Substitutions in a minibinder against a Caenorhabditis transthyretin-like protein

A tryptophan lay on a strand of the target, a transthyretin-like family protein from Caenorhabditis, with acidic side chains nearby and its broad ring within reach of a 72-residue minibinder. All structures and binding effects described here were predicted by computer, and none was measured in a laboratory.

Target sequence: MKLFLAIFLIPVSFAWHGTVHVTGQLKCNGKPYADDLVQVWEHKFIGHEVWYEGWTDHNGNFSIEASGHEHGFAFAVYPYIWIPNYCNTQIEHGKPRCTKNLVQIYIPKEFISYANHPRVFNIGTIDLEKAEGKNFKSIEQFFGYHQECRSY

Starting binder sequence: MARRRRLTMTLEPVRVGGGRYVLGRLILHERVDGRHRRRVYAEYLVPAADVDDDFPARLFAVASREVRRRLR

The two are predicted to dock like this:
């Protein structure tokens, strides 16, 4: 009676290592959106996880290579670019800047590599004064309050 | 080696026992020689009814002053 050998061959976990390479340029009212944060997150089965955060350069450009892992029966990762948008927020000395405009851009599946050879996903030039937070998931705003603040 | 450091605060709604709250997280962002670090330094749970238009600025000012004092 040797049927129990098949039980020992059941995989105990899957590990999906997804890698992306994203680039772009951010502008605010025709000027570079310089020295500010651009992040890559993953929408997991439960919750969200930051993979990487970068900073735009003096021309508002960013280039981010990021990776993350997913376990279980999800045979893919769902990464997105996350940009807290401070374009046109008021600047007053001694007061923080705050925004509710949180830009989310999911990375198309063809730009996600599971063999660590991602194609570049270039989002082009984004005019942040025109960007809307409608890409924001409603579950995370169950009473409509979601905001980020910083100094300057 | 260049060091870049920034404090941010995220503010998001949460429900606890049927009550509505705002969860504030003070986050330290660091980049030193290509190495990134993102740390949650403190969390604040405030009843939603106590949050007004100036609350984010007031909370951030108090919280960031305390963190800067600890970091020297």
């Amino acid at each position: 009676m040797k049927l129990f050998l098949a039980i020992f061959l059941i995989p105990v976990s899957f590990a999906w290592h997804g890698t992306v390479h994203v680039t772009g340029q951010l502008k605010c009212n025709g000027k570079p959106y310089a020295d500010d944060l651009v992040q890559v997150w993953e929408h997991k089965f439960i919750g969200h996880e930051v993979w990487y955060e970068g900073w735009t350069d003096h021309n508002g450009n960013f280039s981010i290579e990021a990776s993350g892992h997913e376990h279980g029966f999800a045979f893919a990762v769902y990464p997105y670019i996350w940009i807290p948008n401070y374009c046109n927020t008021q600047i007053e000395h001694g007061k923080p800047r705050c925004t509710k405009n949180l830009v989310q851009i999911y990375i198309p599946k063809e730009f996600i590599s599971y063999a660590n050879h991602p194609r570049v996903f270039n989002i082009g030039t984004i005019d942040l004064e025109k960007a809307e937070g409608k890409n924001f998931k409603s579950i995370e705003q169950f009473f409509g309050y979601h905001q980020e603040c910083r100094s300057y | 080696m260049a060091r870049r450091r920034r404090l941010t605060m995220t503010l998001e709604p949460v429900r606890v026992g049927g009550g509505r709250y705002v969860l504030g997280r003070l986050i330290l962002h660091e980049r030193v020689d290509g190495r990134h670090r993102r740390r949650v330094y403190a969390e604040y749970l405030v009843p939603a009814a106590d949050v007004d238009d100036d609350f984010p600025a007031r909370l951030f000012a108090v919280a960031s002053r305390e963190v800067r004092r600890r970091l020297r």

The binder's first strand paired with the target's backbone at Gln147 and Cys149. Its second and third strands faced the target surface around that tryptophan, Trp55, and its helix lay over the target's Pro96. In each round, a script made one or more substitutions in the running best, and the variant was compared with that design.

Round 1 put asparagine in place of His36, a third-strand residue that had rested against the target's Tyr52 and hydrogen-bonded to it and to the Glu53 backbone. The modeled complex suggested that this tightened binding, and the variant became the running best. Asn36 kept those hydrogen bonds and leaned on Glu53 instead. A compact amide may have supplied the same polar bonds with an easier fit than the ring.

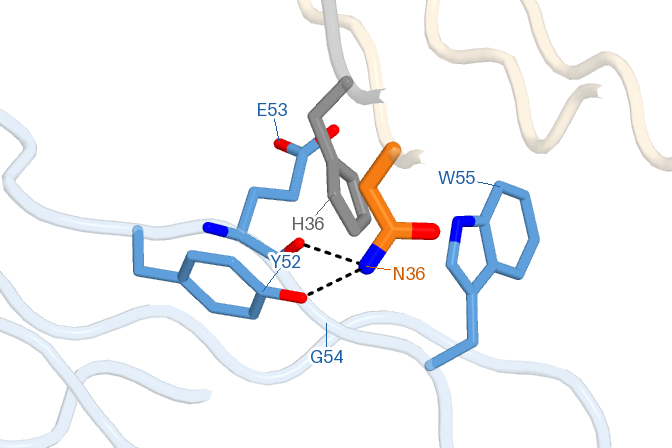
Asparagine (orange) in place of the binder's His36 (gray), with target Tyr52, Glu53, Gly54 and Trp55 in blue. Each close-up shows one of several predicted models, with close polar atoms joined by dashes; the text counts only contacts that most of the models share.

Round 2 combined methionine in place of Leu7, histidine in place of Leu11 and arginine in place of His29. On the first strand, Leu7 had grazed target residues 149 to 151 and Leu11 had paired with Gln147. On the second, His29 had touched the target's Leu37 and hydrogen-bonded to Glu53. As a result of these substitutions, predicted affinity decreased sharply. Met7 remained peripheral, His11 kept the backbone pairing but leaned on target Tyr145, and Arg29 formed salt bridges with target Glu53 and Glu148. These contacts did not explain the loss.

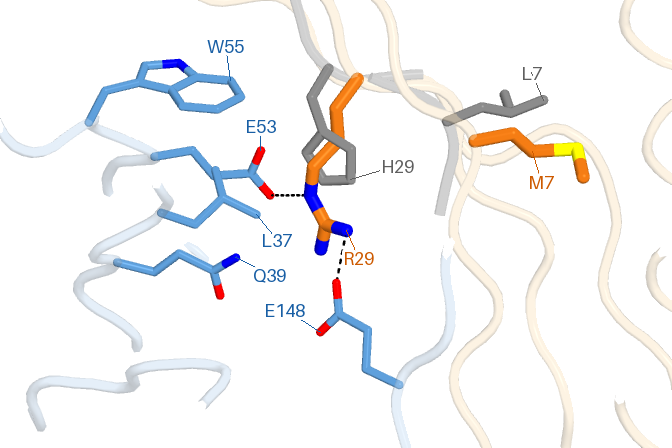
Arginine in place of His29 and methionine in place of Leu7, with target Leu37, Glu53 and Glu148.

Round 3 altered the first strand with lysine in place of Arg4, asparagine in place of Thr8 and isoleucine in place of Glu12. Arg4 had salt-bridged to target Asp35 and lain against Trp55, Thr8 had touched target Glu148, and Glu12 had brushed target Tyr145. With these changes, modeled binding appeared greatly diminished. Lys4 kept the salt bridge but left Trp55, Asn8 hydrogen-bonded to target Tyr152, and Ile12 scarcely reached target His146. Losing arginine's flat group beside the tryptophan may have contributed, though that change was not tested alone.

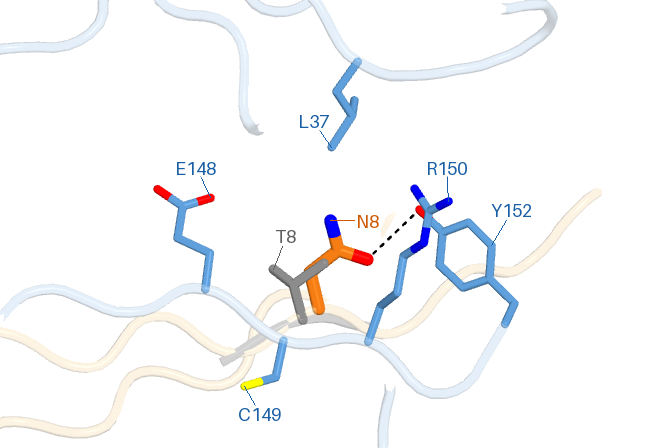
Asparagine in place of Thr8, with target Glu148, Arg150 and Tyr152.

Round 4 tried arginine in place of Thr10, a first-strand neighbor of the target's Glu148. The model suggested looser binding than in the running best. Arg10 kept that contact and reached target Trp41 and Trp82, while the binder's Arg38 lost a salt bridge to target Glu53. The added positive side chain may have disturbed an existing charge pairing.

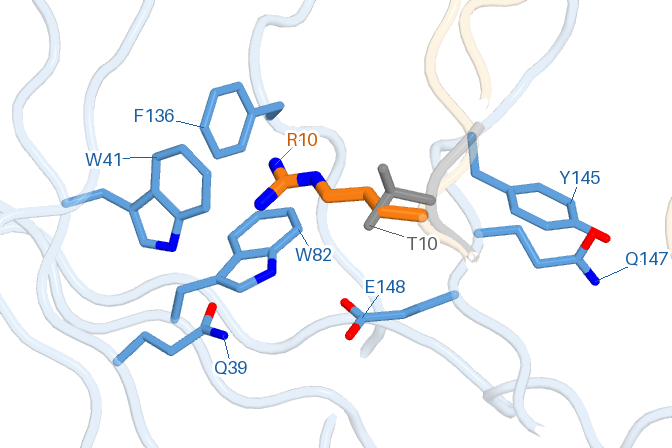
Arginine in place of Thr10, with target Trp41, Trp82 and Glu148.

Round 5 tested, on its own, arginine in place of His29, which had sat against the target's Leu37 and Glu53. Computed affinity fell steeply as a result. Arg29 again salt-bridged to target Glu53 and Glu148, but hydrogen bonds disappeared between binder Arg6 and the target's Asp35 backbone, and between binder Asn36 and target Tyr52. The histidine's compact shape probably mattered more than a positive charge.

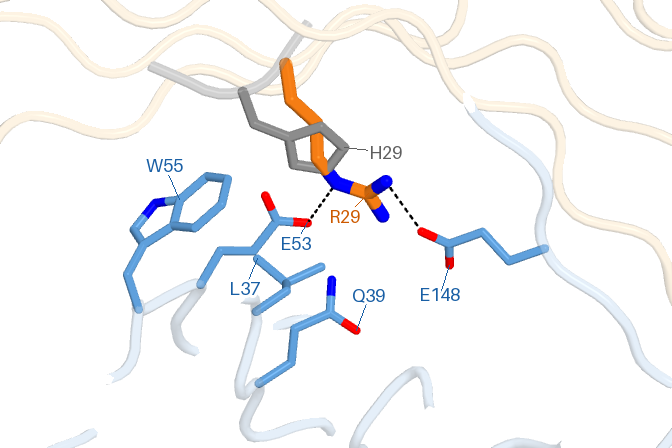
Arginine in place of His29, with target Leu37, Glu53, Trp55 and Glu148.

Round 6 put phenylalanine in place of Leu11, which had met the target's Gln147 through both backbone pairing and close contact. In its presence, predicted binding appeared enhanced, and the substitution was carried forward. Phe11 preserved those interactions and also reached target Cys149. The larger, flat side chain likely covered more of the paired strand.

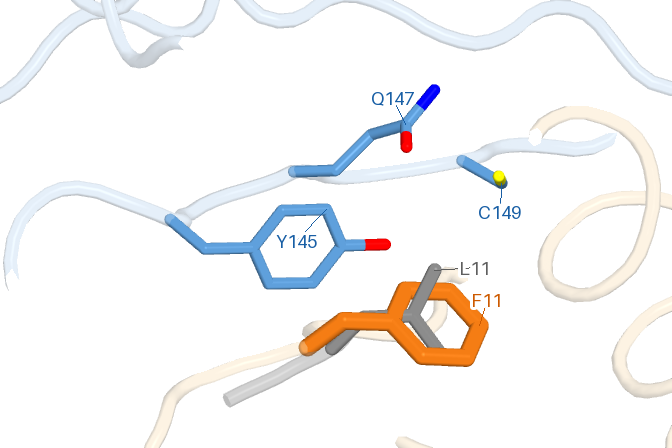
Phenylalanine in place of Leu11, with target Tyr145, Gln147 and Cys149.

Round 7 introduced serine in place of Thr8, proline in place of Val14 and arginine in place of His29. Thr8 had rested on target Arg150, first-strand Val14 had skimmed target Phe142, and His29 had touched target Leu37, Glu53 and Trp55. The modeled complex pointed to much looser binding. Ser8 gained a hydrogen bond to target Glu148, Pro14 made no lasting contact, and Arg29 formed the same salt bridges as before. The arginine, already costly alone, was the likeliest cause.

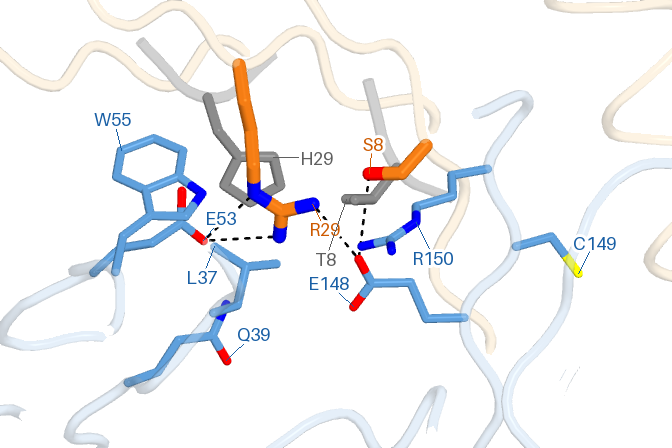
Arginine in place of His29 and serine in place of Thr8, with target Glu53, Glu148 and Arg150.

Round 8 tried tyrosine in place of Asn36, which had hydrogen-bonded with the target's Tyr52 and the Glu53 backbone. Expected affinity dropped sharply as a result. The variant could not be placed reliably on the target, so its contacts were unknown. Together with round 1, this suggested that the position suited a small polar group better than a ring.

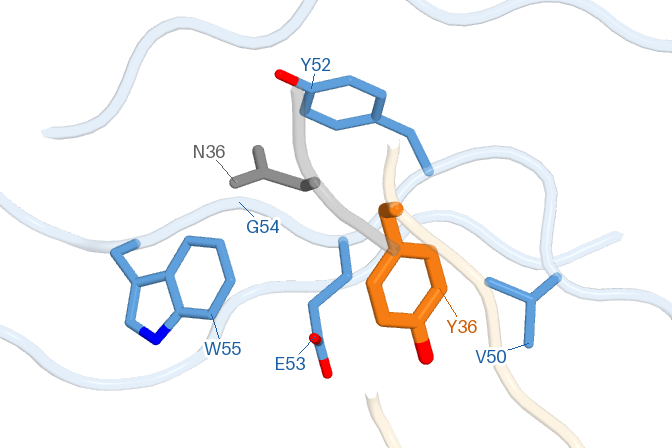
Tyrosine in place of Asn36, with target Val50, Tyr52 and Glu53.

Round 9 brought lysine in place of Arg4, alanine in place of Leu7 and phenylalanine in place of His29. Arg4 had engaged target Asp35 and Trp55, Leu7 had paired with the target's Ser151 backbone, and His29 had hydrogen-bonded to target Glu53. With all three present, computed binding appeared much weaker. No dependable arrangement of the complex emerged. Phenylalanine's side chain could not have supplied histidine's hydrogen bond, but its share of the loss was unknown.

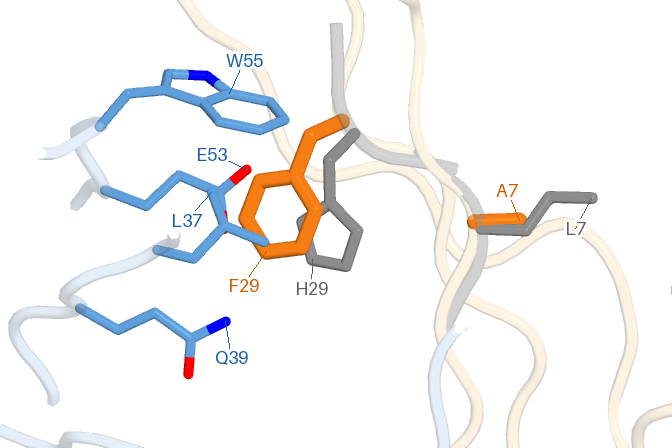
Phenylalanine in place of His29 and alanine in place of Leu7, overlaid on the earlier design's pose, with target Leu37, Glu53 and Trp55.

Round 10 combined isoleucine in place of Leu7, alanine in place of Glu12 and leucine in place of Ala61. Leu7 had paired with target Ser151, Glu12 had grazed target Tyr145 and His146, and Ala61 in the helix had lacked a steady partner. The modeled complex indicated tighter binding, and all three entered the running best. Ile7 made only glancing contact, Ala12 settled against Tyr145, and Leu61 reached target Pro96. The binder's Phe11 also gained a backbone hydrogen bond to His146. Longer strand pairing and more nonpolar cover on the proline were both plausible reasons, and no single substitution could be credited.

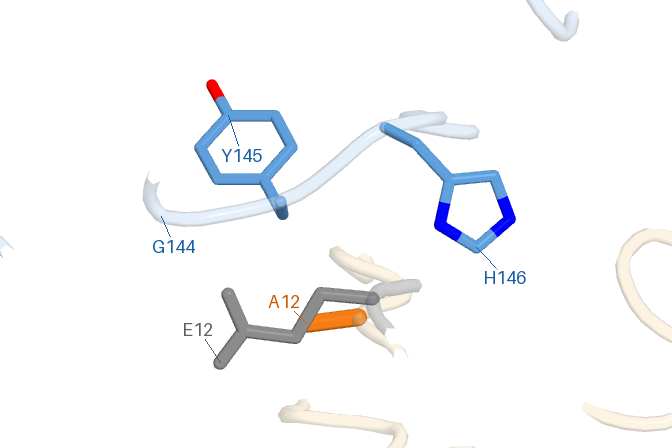
Alanine in place of Glu12, with target Gly144, Tyr145 and His146.

Round 11 put histidine in place of Arg20, a second-strand residue with no persistent target contact. As a result, predicted affinity decreased. His20 reached target Phe143, but binder Thr10 and Ala12 left target Tyr145, and Phe11 lost its backbone pairing with target His146. The new contact seemed to come at the first strand's expense.

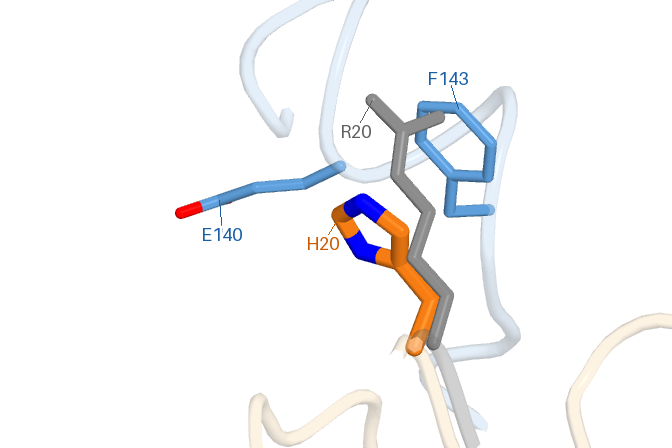
Histidine in place of Arg20, with target Glu140 and Phe143.

Round 12 introduced tyrosine in place of Arg6, serine in place of Phe11 and arginine in place of Val22. First-strand Arg6 had bonded to the target's Asp35 backbone, salt-bridged to Asp36 and lain against Trp55 and Arg150. Phe11 had engaged target His146, Gln147 and Cys149, while second-strand Val22 had no regular partner. With these substitutions, modeled binding appeared severely diminished. The complex had no trustworthy geometry, so the cost of removing two well-connected side chains could only be inferred.

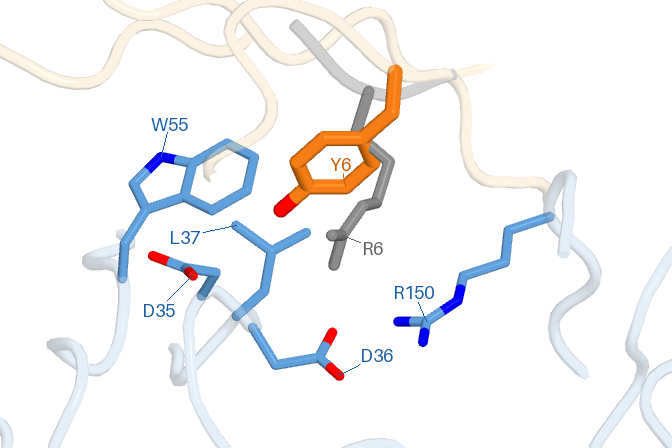
Tyrosine in place of Arg6, overlaid on the earlier design's pose, with target Asp35, Asp36, Trp55 and Arg150.

Round 13 restored three starting residues: leucine in place of Phe11, glutamate in place of Ala12 and histidine in place of Asn36. The outgoing residues had met the target at His146, Gln147 and Cys149, at Tyr145, and at Tyr52 and Glu53, respectively. The model suggested far looser binding than in the running best. Leu11 lost Cys149, Glu12 only brushed Tyr145 and His146, and His36 lay along target residues 52 to 55 without the asparagine's hydrogen bonds. Several losses probably added together.

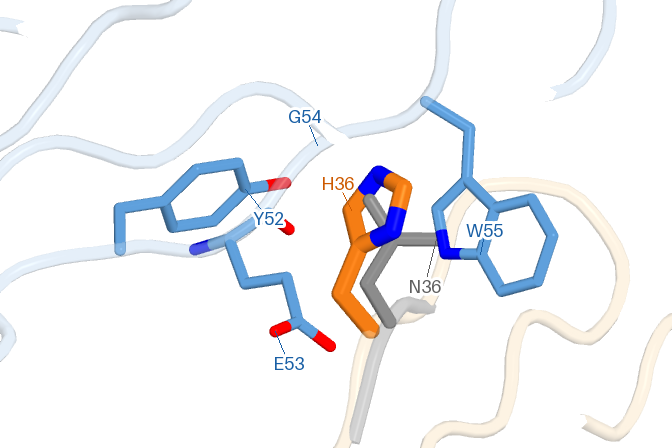
Histidine in place of Asn36, with target Tyr52, Glu53, Gly54 and Trp55.

Round 14 tested only serine in place of Phe11, which had covered the target's Gln147 and Cys149. Computed affinity decreased greatly as a result. Ser11 still paired with the target backbone at His146 and Gln147, but the ring's packing was gone. Backbone hydrogen bonds apparently needed the support of a bulky nonpolar side chain here.

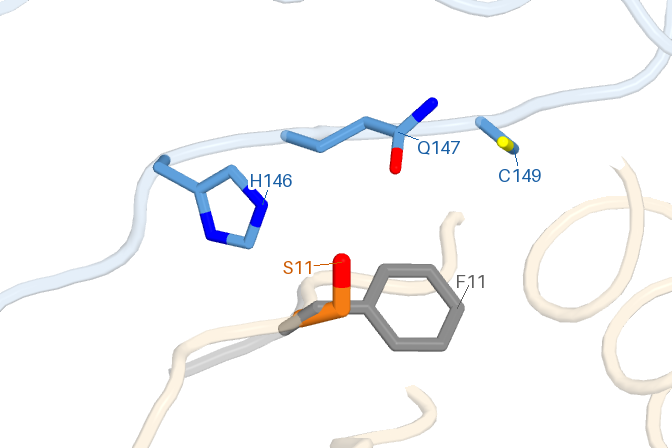
Serine in place of Phe11, with target His146, Gln147 and Cys149.

Round 15 put glutamate in place of Ala57, a helix residue resting on the target's Pro96. In its presence, predicted binding appeared strongly diminished. Glu57 still touched the proline, while binder Ala12 lost target Tyr145. The contacts explained little, but a carboxylate may have been costly to strip of water beside a nonpolar ring.

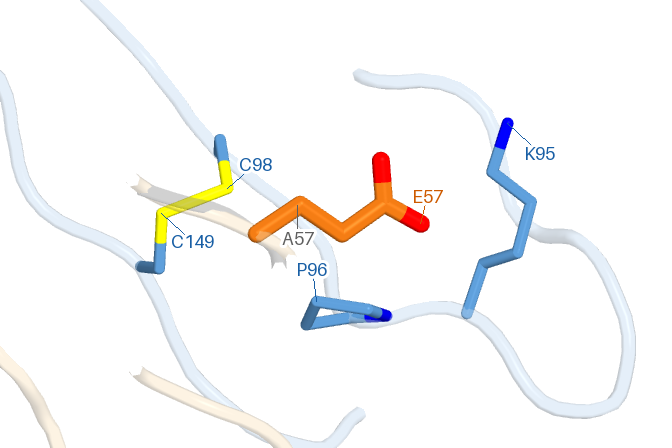
Glutamate in place of Ala57, with target Lys95, Pro96, Cys98 and Cys149.

Round 16 tried methionine in place of Phe60, which had reached from the helix to the target's Pro96, Cys149, Arg150 and Ser151. The modeled complex suggested that binding loosened. Met60 touched the same residues, so the difference presumably lay in the quality of the fit, with a flexible chain filling the space less well than a rigid ring.

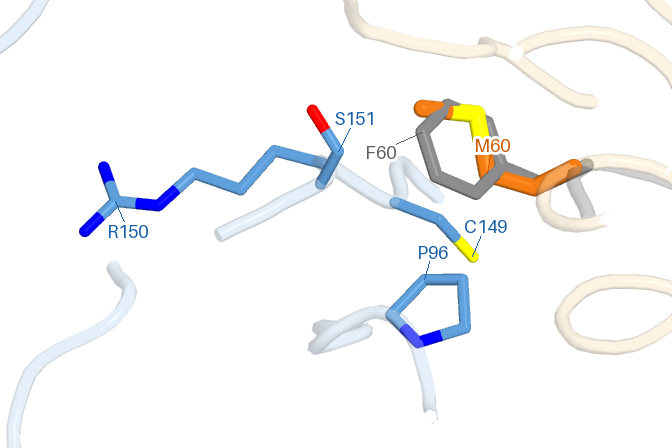
Methionine in place of Phe60, with target Pro96, Cys149, Arg150 and Ser151.

Round 17 isolated leucine in place of Phe11, the residue lying over target Gln147 and Cys149. Predicted affinity declined as a result. Leu11 retained the backbone bonds and the Gln147 contact but fell short of Cys149. The loss was milder than with serine, consistent with leucine supplying part of the ring's nonpolar cover.

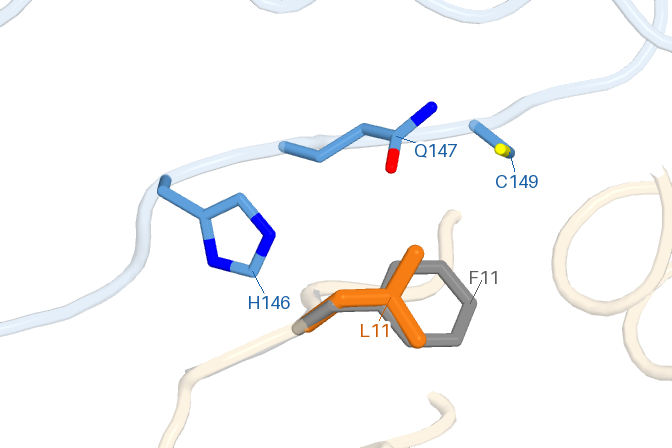
Leucine in place of Phe11, with target His146, Gln147 and Cys149.

Round 18 combined histidine in place of Arg4, valine in place of Arg6 and lysine in place of Arg31. Arg4 and Arg6 had salt-bridged to target Asp35 and Asp36, respectively, and both had lain against Trp55, which second-strand Arg31 had only skimmed. With these changes, computed binding appeared diminished. All three new side chains touched Trp55, but the salt bridges were gone. Contact with the tryptophan seemingly did not make up for the lost charge pairing.

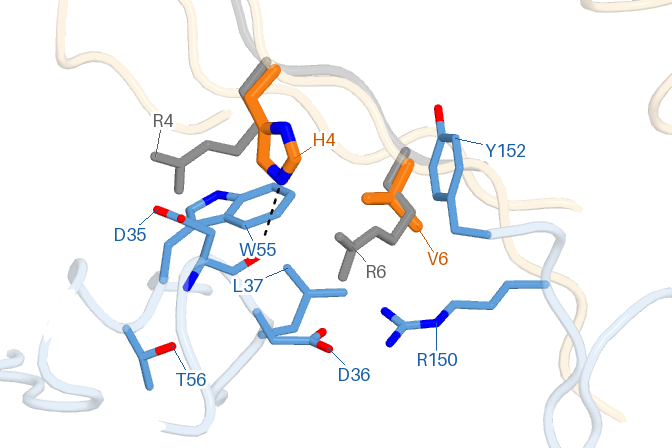
Valine in place of Arg6 and histidine in place of Arg4, with target Asp35, Asp36 and Trp55.

Round 19 put leucine in place of Phe60, whose ring had contacted target Pro96 and residues 149 to 151. The model indicated much looser binding than in the running best. Leu60 lost Ser151 and kept the other partners. Its shorter, branched side chain probably could not span a surface that methionine had still reached across.

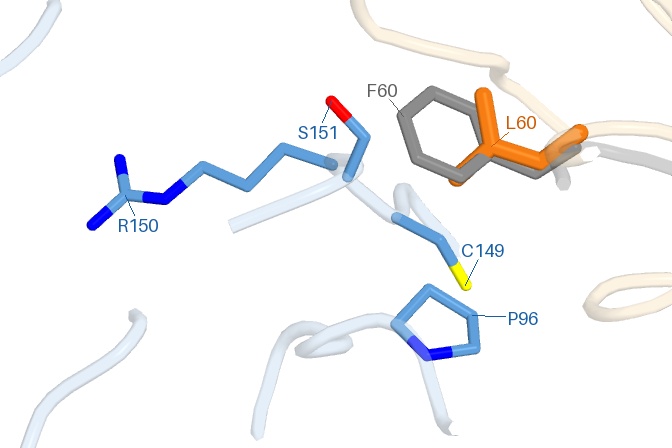
Leucine in place of Phe60, with target Pro96, Cys149, Arg150 and Ser151.

The best design overall came from round 10 and was predicted to bind far better than the start, with a confidently modeled interface. It carried isoleucine in place of Leu7, phenylalanine in place of Leu11, alanine in place of Glu12, asparagine in place of His36 and leucine in place of Ala61.

Final binder sequence: MARRRRITMTFAPVRVGGGRYVLGRLILHERVDGRNRRRVYAEYLVPAADVDDDFPARLFLVASREVRRRLR

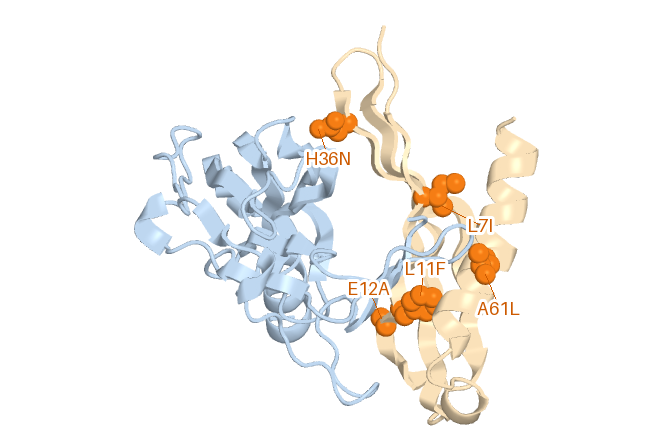
The whole final complex, with the target in pale blue, the binder in pale orange and side chains that differ from the start as orange spheres.

The predictions favored a binder whose first strand paired, through positions 9 and 11, with the target strand running from His146 to Cys149. At binder position 11, phenylalanine did better than leucine and far better than serine. In the helix, phenylalanine at 60 best spanned the target surface from Pro96 to Ser151, with alanine at 57 beside the proline. Isoleucine at 7, alanine at 12 and leucine at 61 were favored as a group.

Around the target's Trp55, the predictions favored specific polar side chains on the binder: histidine at 29 against target Leu37 and Glu53, a small amide at 36 for target Tyr52 and the Glu53 backbone, and arginines at 4 and 6 for target Asp35 and Asp36, although those arginines were only changed alongside other residues. They disfavored arginine at binder positions 10 and 29, histidine at 20, tyrosine at 36, glutamate at 57, and the loss of the aromatic ring at either 11 or 60.